Interviewer: An arginine sits in a strand near the start of the target, a DUF4248 domain-containing protein from a Bacteroidota bacterium. The binder is a nanobody, and both chains are numbered sequentially, without an antibody scheme.

The target is: MAKRVLLVSKNLSTLKNEYEVSEKVMRKWLLKVPHLQVDDRDTKDYTPKEVEMIYKHLGVPGKEFEEQ

The starting nanobody is: QVQLVESGGGLVQPGGSLRLSCAASGSISEYSITGWYRQAPGKQRELVAHITSAGMARYADSVKGRFTISRDNAKNTVYLQMNSLKPEDTAVYYCNERQYEPVRAPPPLELVDDSWGQGTQVTVSS

The predicted pose of the binder on its target:
Amino acid sequence: MAKRVLLVSKNLSTLKNEYEVSEKVMRKWLLKVPHLQVDDRDTKDYTPKEVEMIYKHLGVPGKEFEEQ
Amino acid sequence: QVQLVESGGGLVQPGGSLRLSCAASGSISEYSITGWYRQAPGKQRELVAHITSAGMARYADSVKGRFTISRDNAKNTVYLQMNSLKPEDTAVYYCNERQYEPVRAPPPLELVDDSWGQGTQVTVSS
């Protein structure tokens, strides 16, 4: 369980690794975040404010977010 | 530290229902996650369900379709409605709450609370 996380710019690869899910699952989850523009490719860097939106909605990453 | 009080456990027959409650003292941050975990004798504690302050819920595969987690932010209370209970659901159920807050220099969010309740026994037996 992470005791500290950073609200800094992150891309899809970083986010999926933090949540320990596949890229496909991470995109599915990101689409549920209200008002977030989701990149169909992994070229977008989500801004610190967008990362904040992600963490507020999906929760701060931890192993408990794993899904089958 | 936030204190958590679980209630609602008990003895029930297979196919029955129970509703667990987890009442939290104190303020809940926008970065909170509240979850129900369970531990059967001789097994490791496992996640059953969790819900974010924004209301996004996730479930273990073994309980999907039977259990529903919900949150009443006005009461700082999280509920676990358990339907179609099976003997395999027998365990001590624990509530956990994790909260993060911005530190003075905003890039870090720090874990400021990681609290557990005392547990409530759920027994499903004929």
């Amino acid at each position: 369980m992470a005791k500290r996380v950073l609200l800094v710019s992150k891309n899809l690869s970083t986010l999926k690794n933090e949540y320990e899910v596949s890229e496909k699952v991470m995109r599915k989850w990101l689409l549920k975040v209200p008002h977030l523009q989701v990149d169909d490719r992994d070229t977008k860097d989500y801004t610190p404010k967008e990362v904040e939106m992600i963490y507020k909605h999906l929760g701060v990453p931890g192993k408990e977010f794993e899904e089958q | 530290q936030v204190q958590l009080v679980e209630s609602g456990g008990g003895l029930v027959q297979p196919g029955g229902s129970l509703r667990l409650s987890c009442a939290a003292s104190g303020s809940i941050s926008e970065y909170s996650i509240t979850g129900w975990y369970r531990q059967a004798p001789g097994k490791q504690r496992e996640l059953v369900a969790h819900i974010t302050s924004a209301g996004m819920a996730r479930y273990a595969d073994s309980v999907k379709g039977r259990f529903t987690i919900s949150r009443d932010n006005a009461k700082n209370t999280v509920y676990l409605q358990m339907n179609s209970l099976k003997p395999e659901d027998t365990a001590v159920y624990y509530c956990n709450e994790r909260q993060y807050e911005p530190v003075r220099a905003p890039p870090p969010l720090e874990l400021v609370d990681d609290s557990w309740g005392q547990g409530t026994q759920v027994t499903v037996s004929s």

How does it meet that arginine?

Designer: Every structure and outcome here is computed, so effects on binding are plausible guesses rather than measurements. The target's Arg4 forms a salt bridge with Glu110 in the binder's CDR3, whose residues 107, 109 and 111 pair backbone to backbone with the target's Leu7, Val5 and Lys3. CDR1 and CDR2 lie against a target helix around Glu52 to Leu58. Each step alters the best design so far, the parent sequence.

Interviewer: What does Pro108→Ser in CDR3 do?

Designer: It is far superior by the score and becomes the parent sequence. Serine touches the target's Arg4 as proline does. The binder's Pro106 gains the target's Leu6, while a few contacts elsewhere disappear. That hardly explains such a gain; perhaps removing the proline ring lets the backbone settle against the target strand.

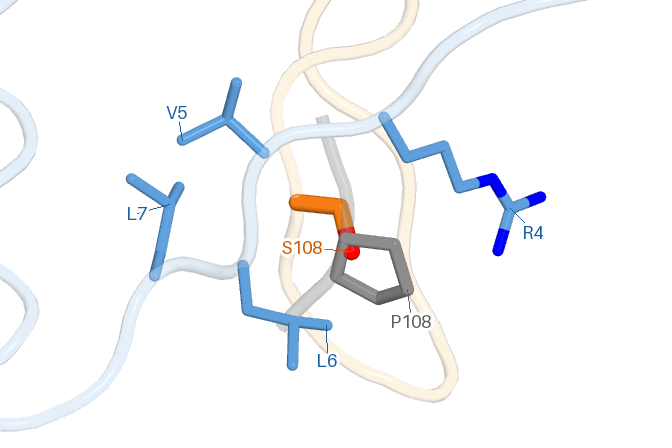
Pro108→Ser beside target Arg4 to Leu7, with the old side chain gray, the new one orange and target residues blue. Throughout, dashed lines are the polar contacts of just the one model drawn; only those that persist from model to model count as bonds in the text.

Interviewer: And Ser108→Val?

Designer: Inferior by the score, so serine stays. Valine adds the target's Val5 and Leu6 to the Arg4 contact, while the binder's Pro106 loses Leu6. Branching close to the backbone may fit poorly here, despite the extra packing.

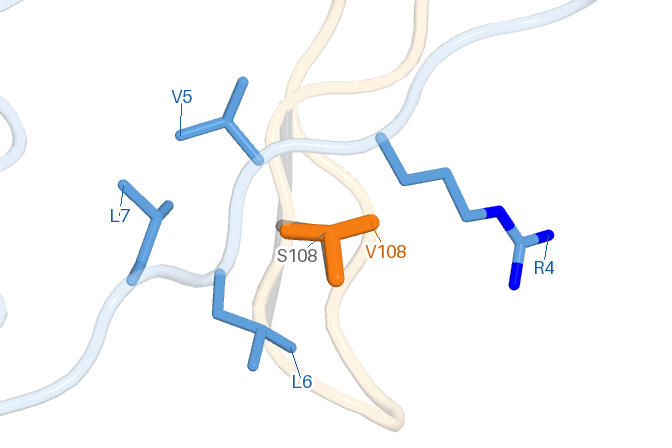
Ser108→Val beside target Arg4, Val5, Leu6 and Leu7.

Interviewer: What about Ile33→Val/Val103→Asp/Ala105→Trp/Leu109→Asp, across CDR1 and CDR3?

Designer: The score rates it far inferior, and no reliable complex is predicted. In the parent sequence, Ile33 rests on the target's Gly59 and Val60, and Leu109 on its Leu7 and Tyr55; positions 103 and 105 hardly engage. A charge against that greasy patch is a likely culprit, though the changes cannot be separated.

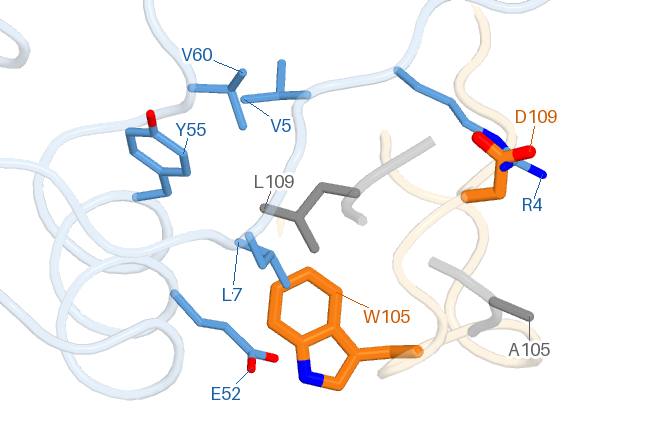
Leu109→Asp and Ala105→Trp, laid onto the parent sequence's pose, near target Val5, Leu7 and Tyr55.

Interviewer: How does Ala54→Arg/Arg58→Tyr/Ser108→Gly/Leu109→Ala fare?

Designer: Far inferior by the score, again without a trustworthy pose. In the parent sequence, CDR2's Ala54 and Arg58 touch the target's His57 and Trp29. Arginine may crowd the histidine, glycine may loosen CDR3, and alanine offers Leu7 and Tyr55 much less surface than leucine. Any could contribute.

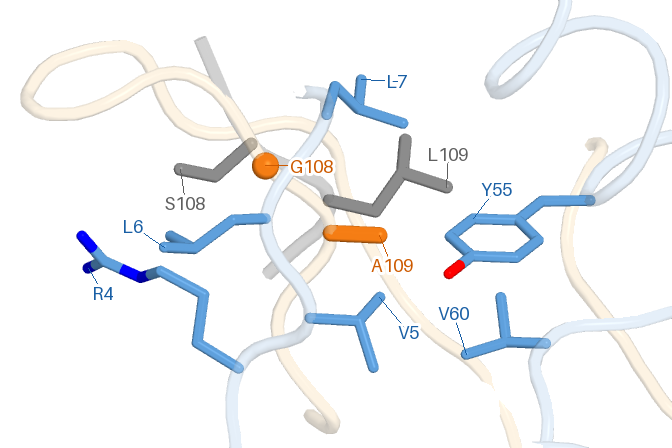
Leu109→Ala and Ser108→Gly near target Arg4 to Leu7 and Tyr55.

Interviewer: And Ala54→Ser alone?

Designer: The score is about level, so alanine stays. Serine keeps the packing on the target's His57 and adds hydrogen bonds to its side chain and backbone. These may merely replace bonds to water.

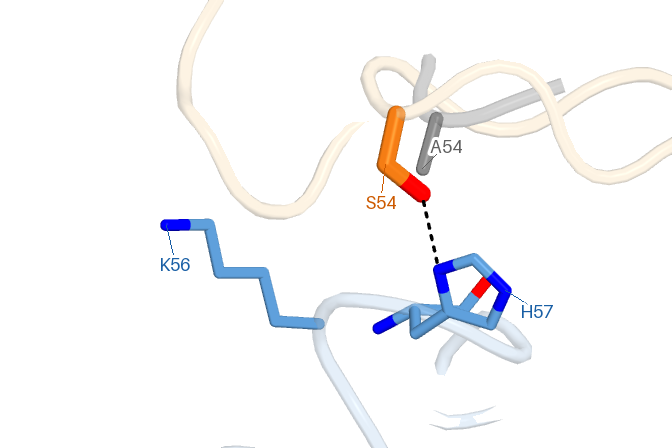
Ala54→Ser beside target Lys56 and His57.

Interviewer: What comes of Tyr31→His/Ile33→Leu/Arg58→Phe/Tyr100→Ile, spanning all three CDRs?

Designer: That variant is inferior by the score. His31 still touches the target's Lys56 but loses tyrosine's packing and hydrogen bond with Glu52, and Leu33 falls away from Gly59 and Val60. Phe58 retains the target's Trp29, and Ile100 adds Phe65 to Val60. The CDR1 losses plausibly outweigh the additions.

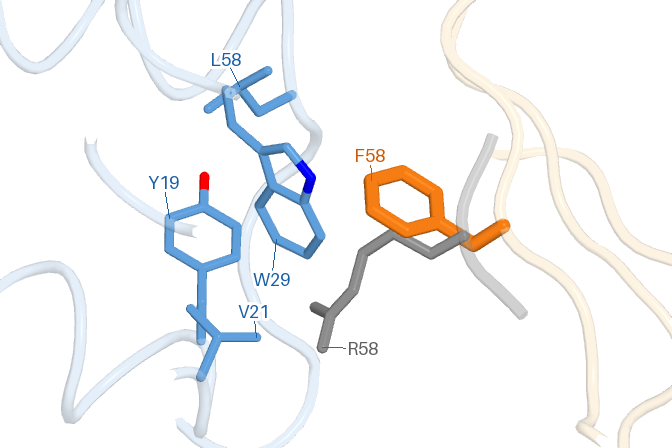
Arg58→Phe near target Tyr19, Val21, Trp29 and Leu58.

Interviewer: And Tyr31→Phe/Tyr100→Phe/Val103→Ile/Ser108→Phe?

Designer: By the score it is inferior to the parent sequence. Phe31 keeps packing on the target's Glu52 and Lys56 but lacks the hydroxyl that bonds to Glu52. Phe100 still meets Val60, and Ile103 has no lasting contact. Phe108 adds the target's Leu6, which the binder's Pro106 loses. These modest shifts identify no single cause.

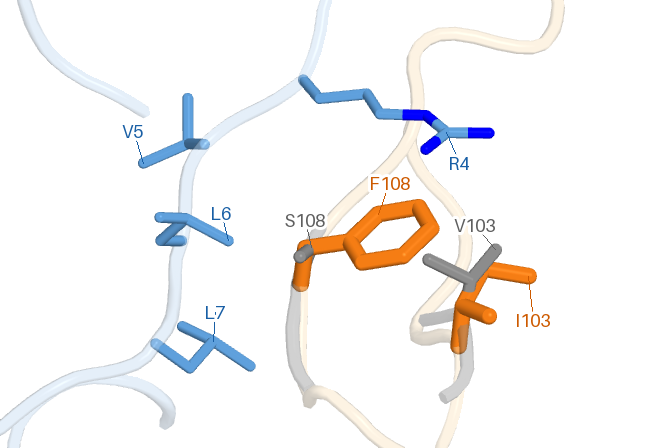
Ser108→Phe and Val103→Ile near target Arg4 to Leu7.

Interviewer: What happens with Tyr31→Asp/Glu110→Lys?

Designer: The pair scores as inferior. Asp31 gains a salt bridge with the target's Lys56 but abandons Glu52, and the binder's Glu30 stops packing on that lysine. Lys110 replaces the salt bridge to the target's Arg4 with a nearby positive charge. Repulsion is a reasonable suspect, although it is not isolated.

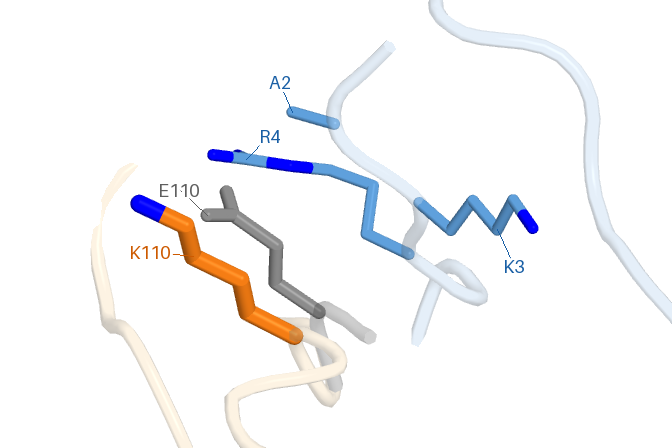
Glu110→Lys beside target Ala2, Lys3 and Arg4.

Interviewer: And Ile33→Arg/Arg98→Ser/Tyr100→Leu/Leu111→Pro?

Designer: Far inferior by the score, with no dependable placement of the nanobody. In the parent sequence, Ile33 and Tyr100 pack on the target's Val60, Arg98 grazes Gly62, and Leu111 pairs with the backbone of Lys3. Proline has no amide hydrogen, which could disrupt that pairing, and Arg33 brings bulk and charge to a nonpolar spot.

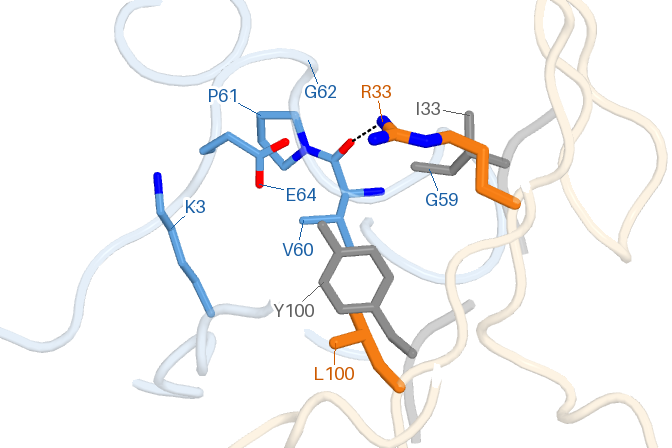
Ile33→Arg and Tyr100→Leu near target Gly59, Val60 and Pro61.

Interviewer: Where does Tyr31→Gln/Tyr100→Val/Ser108→Phe/Leu111→Tyr land?

Designer: It scores as far inferior, and the prediction settles on no credible arrangement. It removes the rings that meet the target's Glu52, Lys56 and Val60, while enlarging the side chains beside Arg4 and Lys3. Without a pose, I cannot apportion the damage.

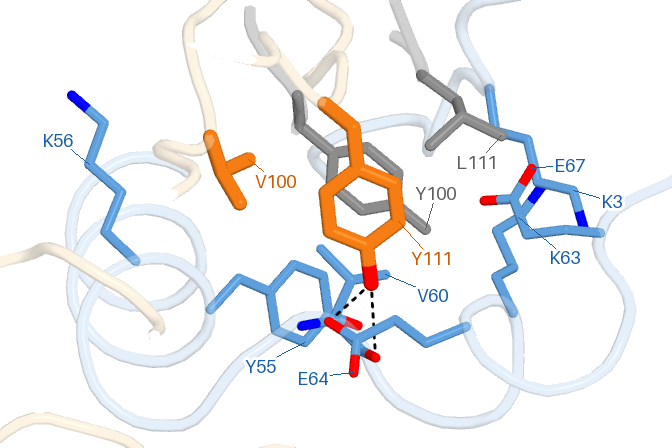
Leu111→Tyr and Tyr100→Val near target Lys3, Val60 and Glu64.

Interviewer: What about just Ser108→Leu?

Designer: The score barely moves, and serine is retained. Leucine touches the target's Arg4 and Leu6, and the binder's Tyr100 regains a hydrogen bond to the backbone of target Ala2. So this position tolerates some bulk. Pro106 loses Leu6 here too, so that loss alone cannot explain valine's result.

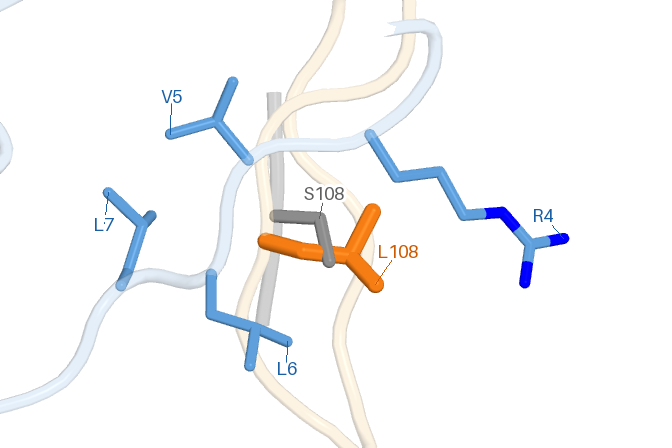
Ser108→Leu beside target Arg4 to Leu7.

Interviewer: And Tyr100→Trp/Pro107→Tyr, both in CDR3?

Designer: Superior by the score, and both changes enter the parent sequence. Trp100 keeps the target's Val60 and reaches Phe65. Tyr107 preserves the backbone bond to Leu7, packs against Leu7, Pro48 and Glu52, and hydrogen-bonds to Glu52. Its ring and hydroxyl seem suited to this partly greasy, partly charged surface, but the credit belongs to the pair.

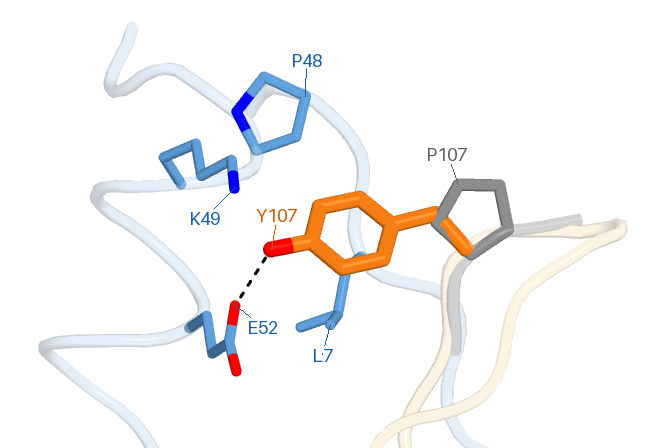
Pro107→Tyr among target Leu7, Pro48, Lys49 and Glu52.

Interviewer: How does Ala54→Ser do in this background?

Designer: It is again about even by the score and is not kept. The same hydrogen bonds to the target's His57 appear, while the binder's Ile33 loses Val60. Extra hydrogen bonds need not improve predicted binding.

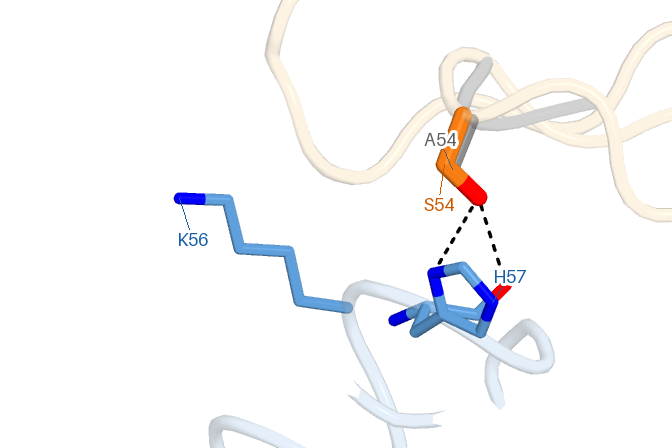
Ala54→Ser next to target Lys56 and His57.

Interviewer: What about Tyr31→Phe/Ala54→Ser/Met56→Phe/Ala57→Pro, in CDR1 and CDR2?

Designer: The score rates this superior, making it the parent sequence. Phe56 keeps methionine's contacts with the target's Trp29 and Leu58 and trades Lys32 for His57, which the binder's Thr52 now also packs against. Ser54 hydrogen-bonds to His57, and Phe31 keeps its packing without the bond to Glu52. Pro57 makes no steady contact but may stiffen CDR2. Since serine alone is neutral, an aromatic ring beside Trp29 is an appealing explanation, though unproven.

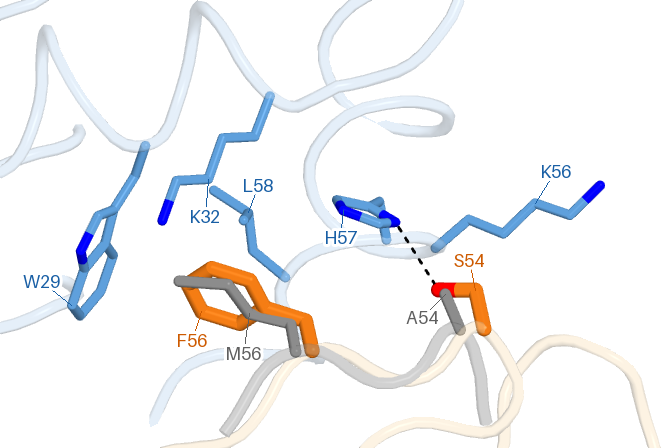
Met56→Phe and Ala54→Ser near target Trp29, Lys32, His57 and Leu58.

Interviewer: And Tyr107→Phe/Leu109→Val?

Designer: Inferior by the score, so neither is adopted. Both backbone bonds survive, but Phe107 cannot hydrogen-bond to the target's Glu52, and the shorter Val109 exchanges Tyr55 for Val60. The binder's Glu110 also loses packing on Arg4. The missing hydroxyl, the shorter reach or both could be responsible.

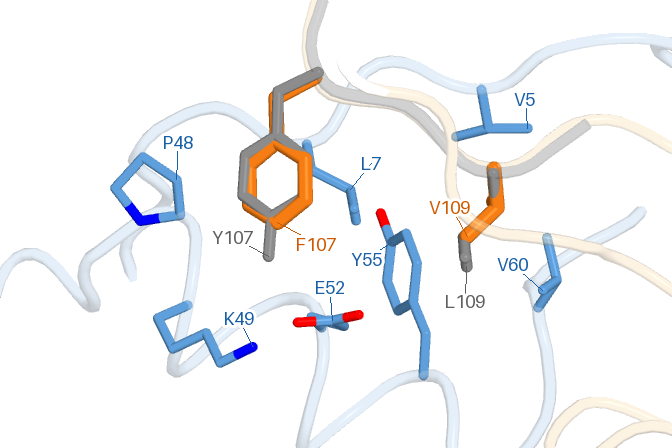
Tyr107→Phe and Leu109→Val near target Leu7, Glu52, Tyr55 and Val60.

Interviewer: What does Leu109→Ser do by itself?

Designer: That single change is far inferior by the score. Serine keeps the backbone bond to the target's Val5 but loses the packing on Leu7 and Tyr55. Hydrogen bonds from the binder's Tyr107 to Glu52 and framework Tyr37 to Glu64 vanish too. Leucine appears to be a hydrophobic anchor, consistent with the earlier variants carrying aspartate, alanine or valine here.

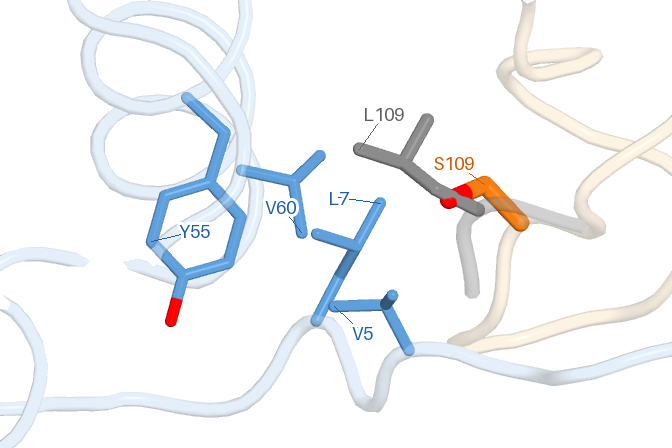
Leu109→Ser among target Val5, Leu7, Tyr55 and Val60.

Interviewer: And Ile33→Met/Arg58→Tyr/Tyr107→Ile/Ser108→Phe?

Designer: It proves far inferior by the score. Met33 keeps the target's Gly59 and Phe108 adds Arg4, but Ile107 loses Pro48 and the bond to Glu52. Tyr58 holds Trp29 while giving up Phe65 and a hydrogen bond to the backbone of Tyr19. The binder's Tyr37 and Arg98 also lose their bonds to the target's Glu64, so the damage looks widespread.

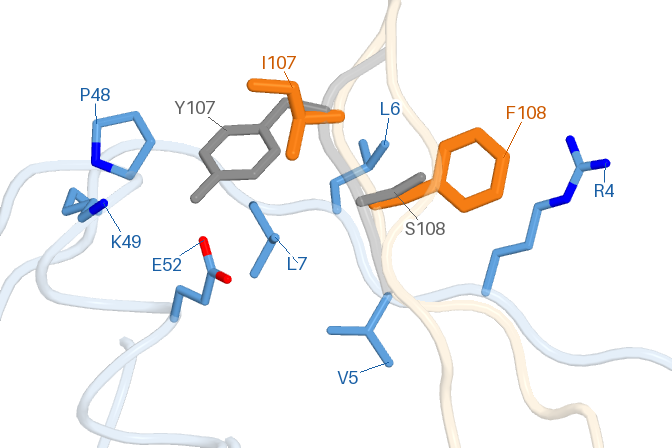
Tyr107→Ile and Ser108→Phe near target Arg4, Leu7, Pro48 and Glu52.

Interviewer: Which design comes out best overall?

Designer: The one carrying Tyr31→Phe/Ala54→Ser/Met56→Phe/Ala57→Pro/Tyr100→Trp/Pro107→Tyr/Pro108→Ser. It is far superior to the start by the score, with a confidently predicted interface.

Its sequence is: QVQLVESGGGLVQPGGSLRLSCAASGSISEFSITGWYRQAPGKQRELVAHITSSGFPRYADSVKGRFTISRDNAKNTVYLQMNSLKPEDTAVYYCNERQWEPVRAPYSLELVDDSWGQGTQVTVSS

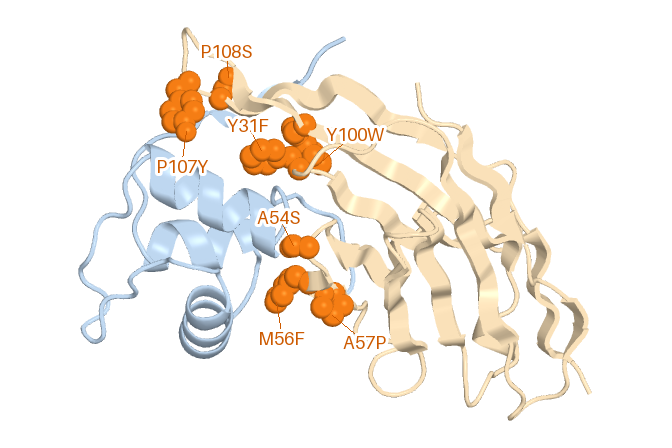
The whole final complex, target pale blue and binder pale orange, with side chains that differ from the start as orange spheres.

Interviewer: What does this target want from a binder?

Designer: The predictions favor a CDR3 that pairs with the target's Lys3 to Leu7 strand through binder positions 107, 109 and 111. The clearest preferences are leucine at 109, against the target's Leu7 and Tyr55, and serine or leucine rather than proline or valine at 108. With less certainty, they favor tyrosine at 107 for Pro48 and Glu52, and an acid at 110 facing Arg4.

Around that strand, the best design places aromatic rings at 31, 56 and 100, against the target's Lys56, Trp29 and Val60 respectively. It keeps Ile33 on Gly59, Arg58 on Trp29 and Phe65, Glu30 paired with Lys56, and Tyr37 and Arg98 bonded to Glu64. Position 54 accepts alanine or serine. The predictions argue against a small or polar residue at 109 and, from combined changes only, against a positive charge at 110 or a proline at 111.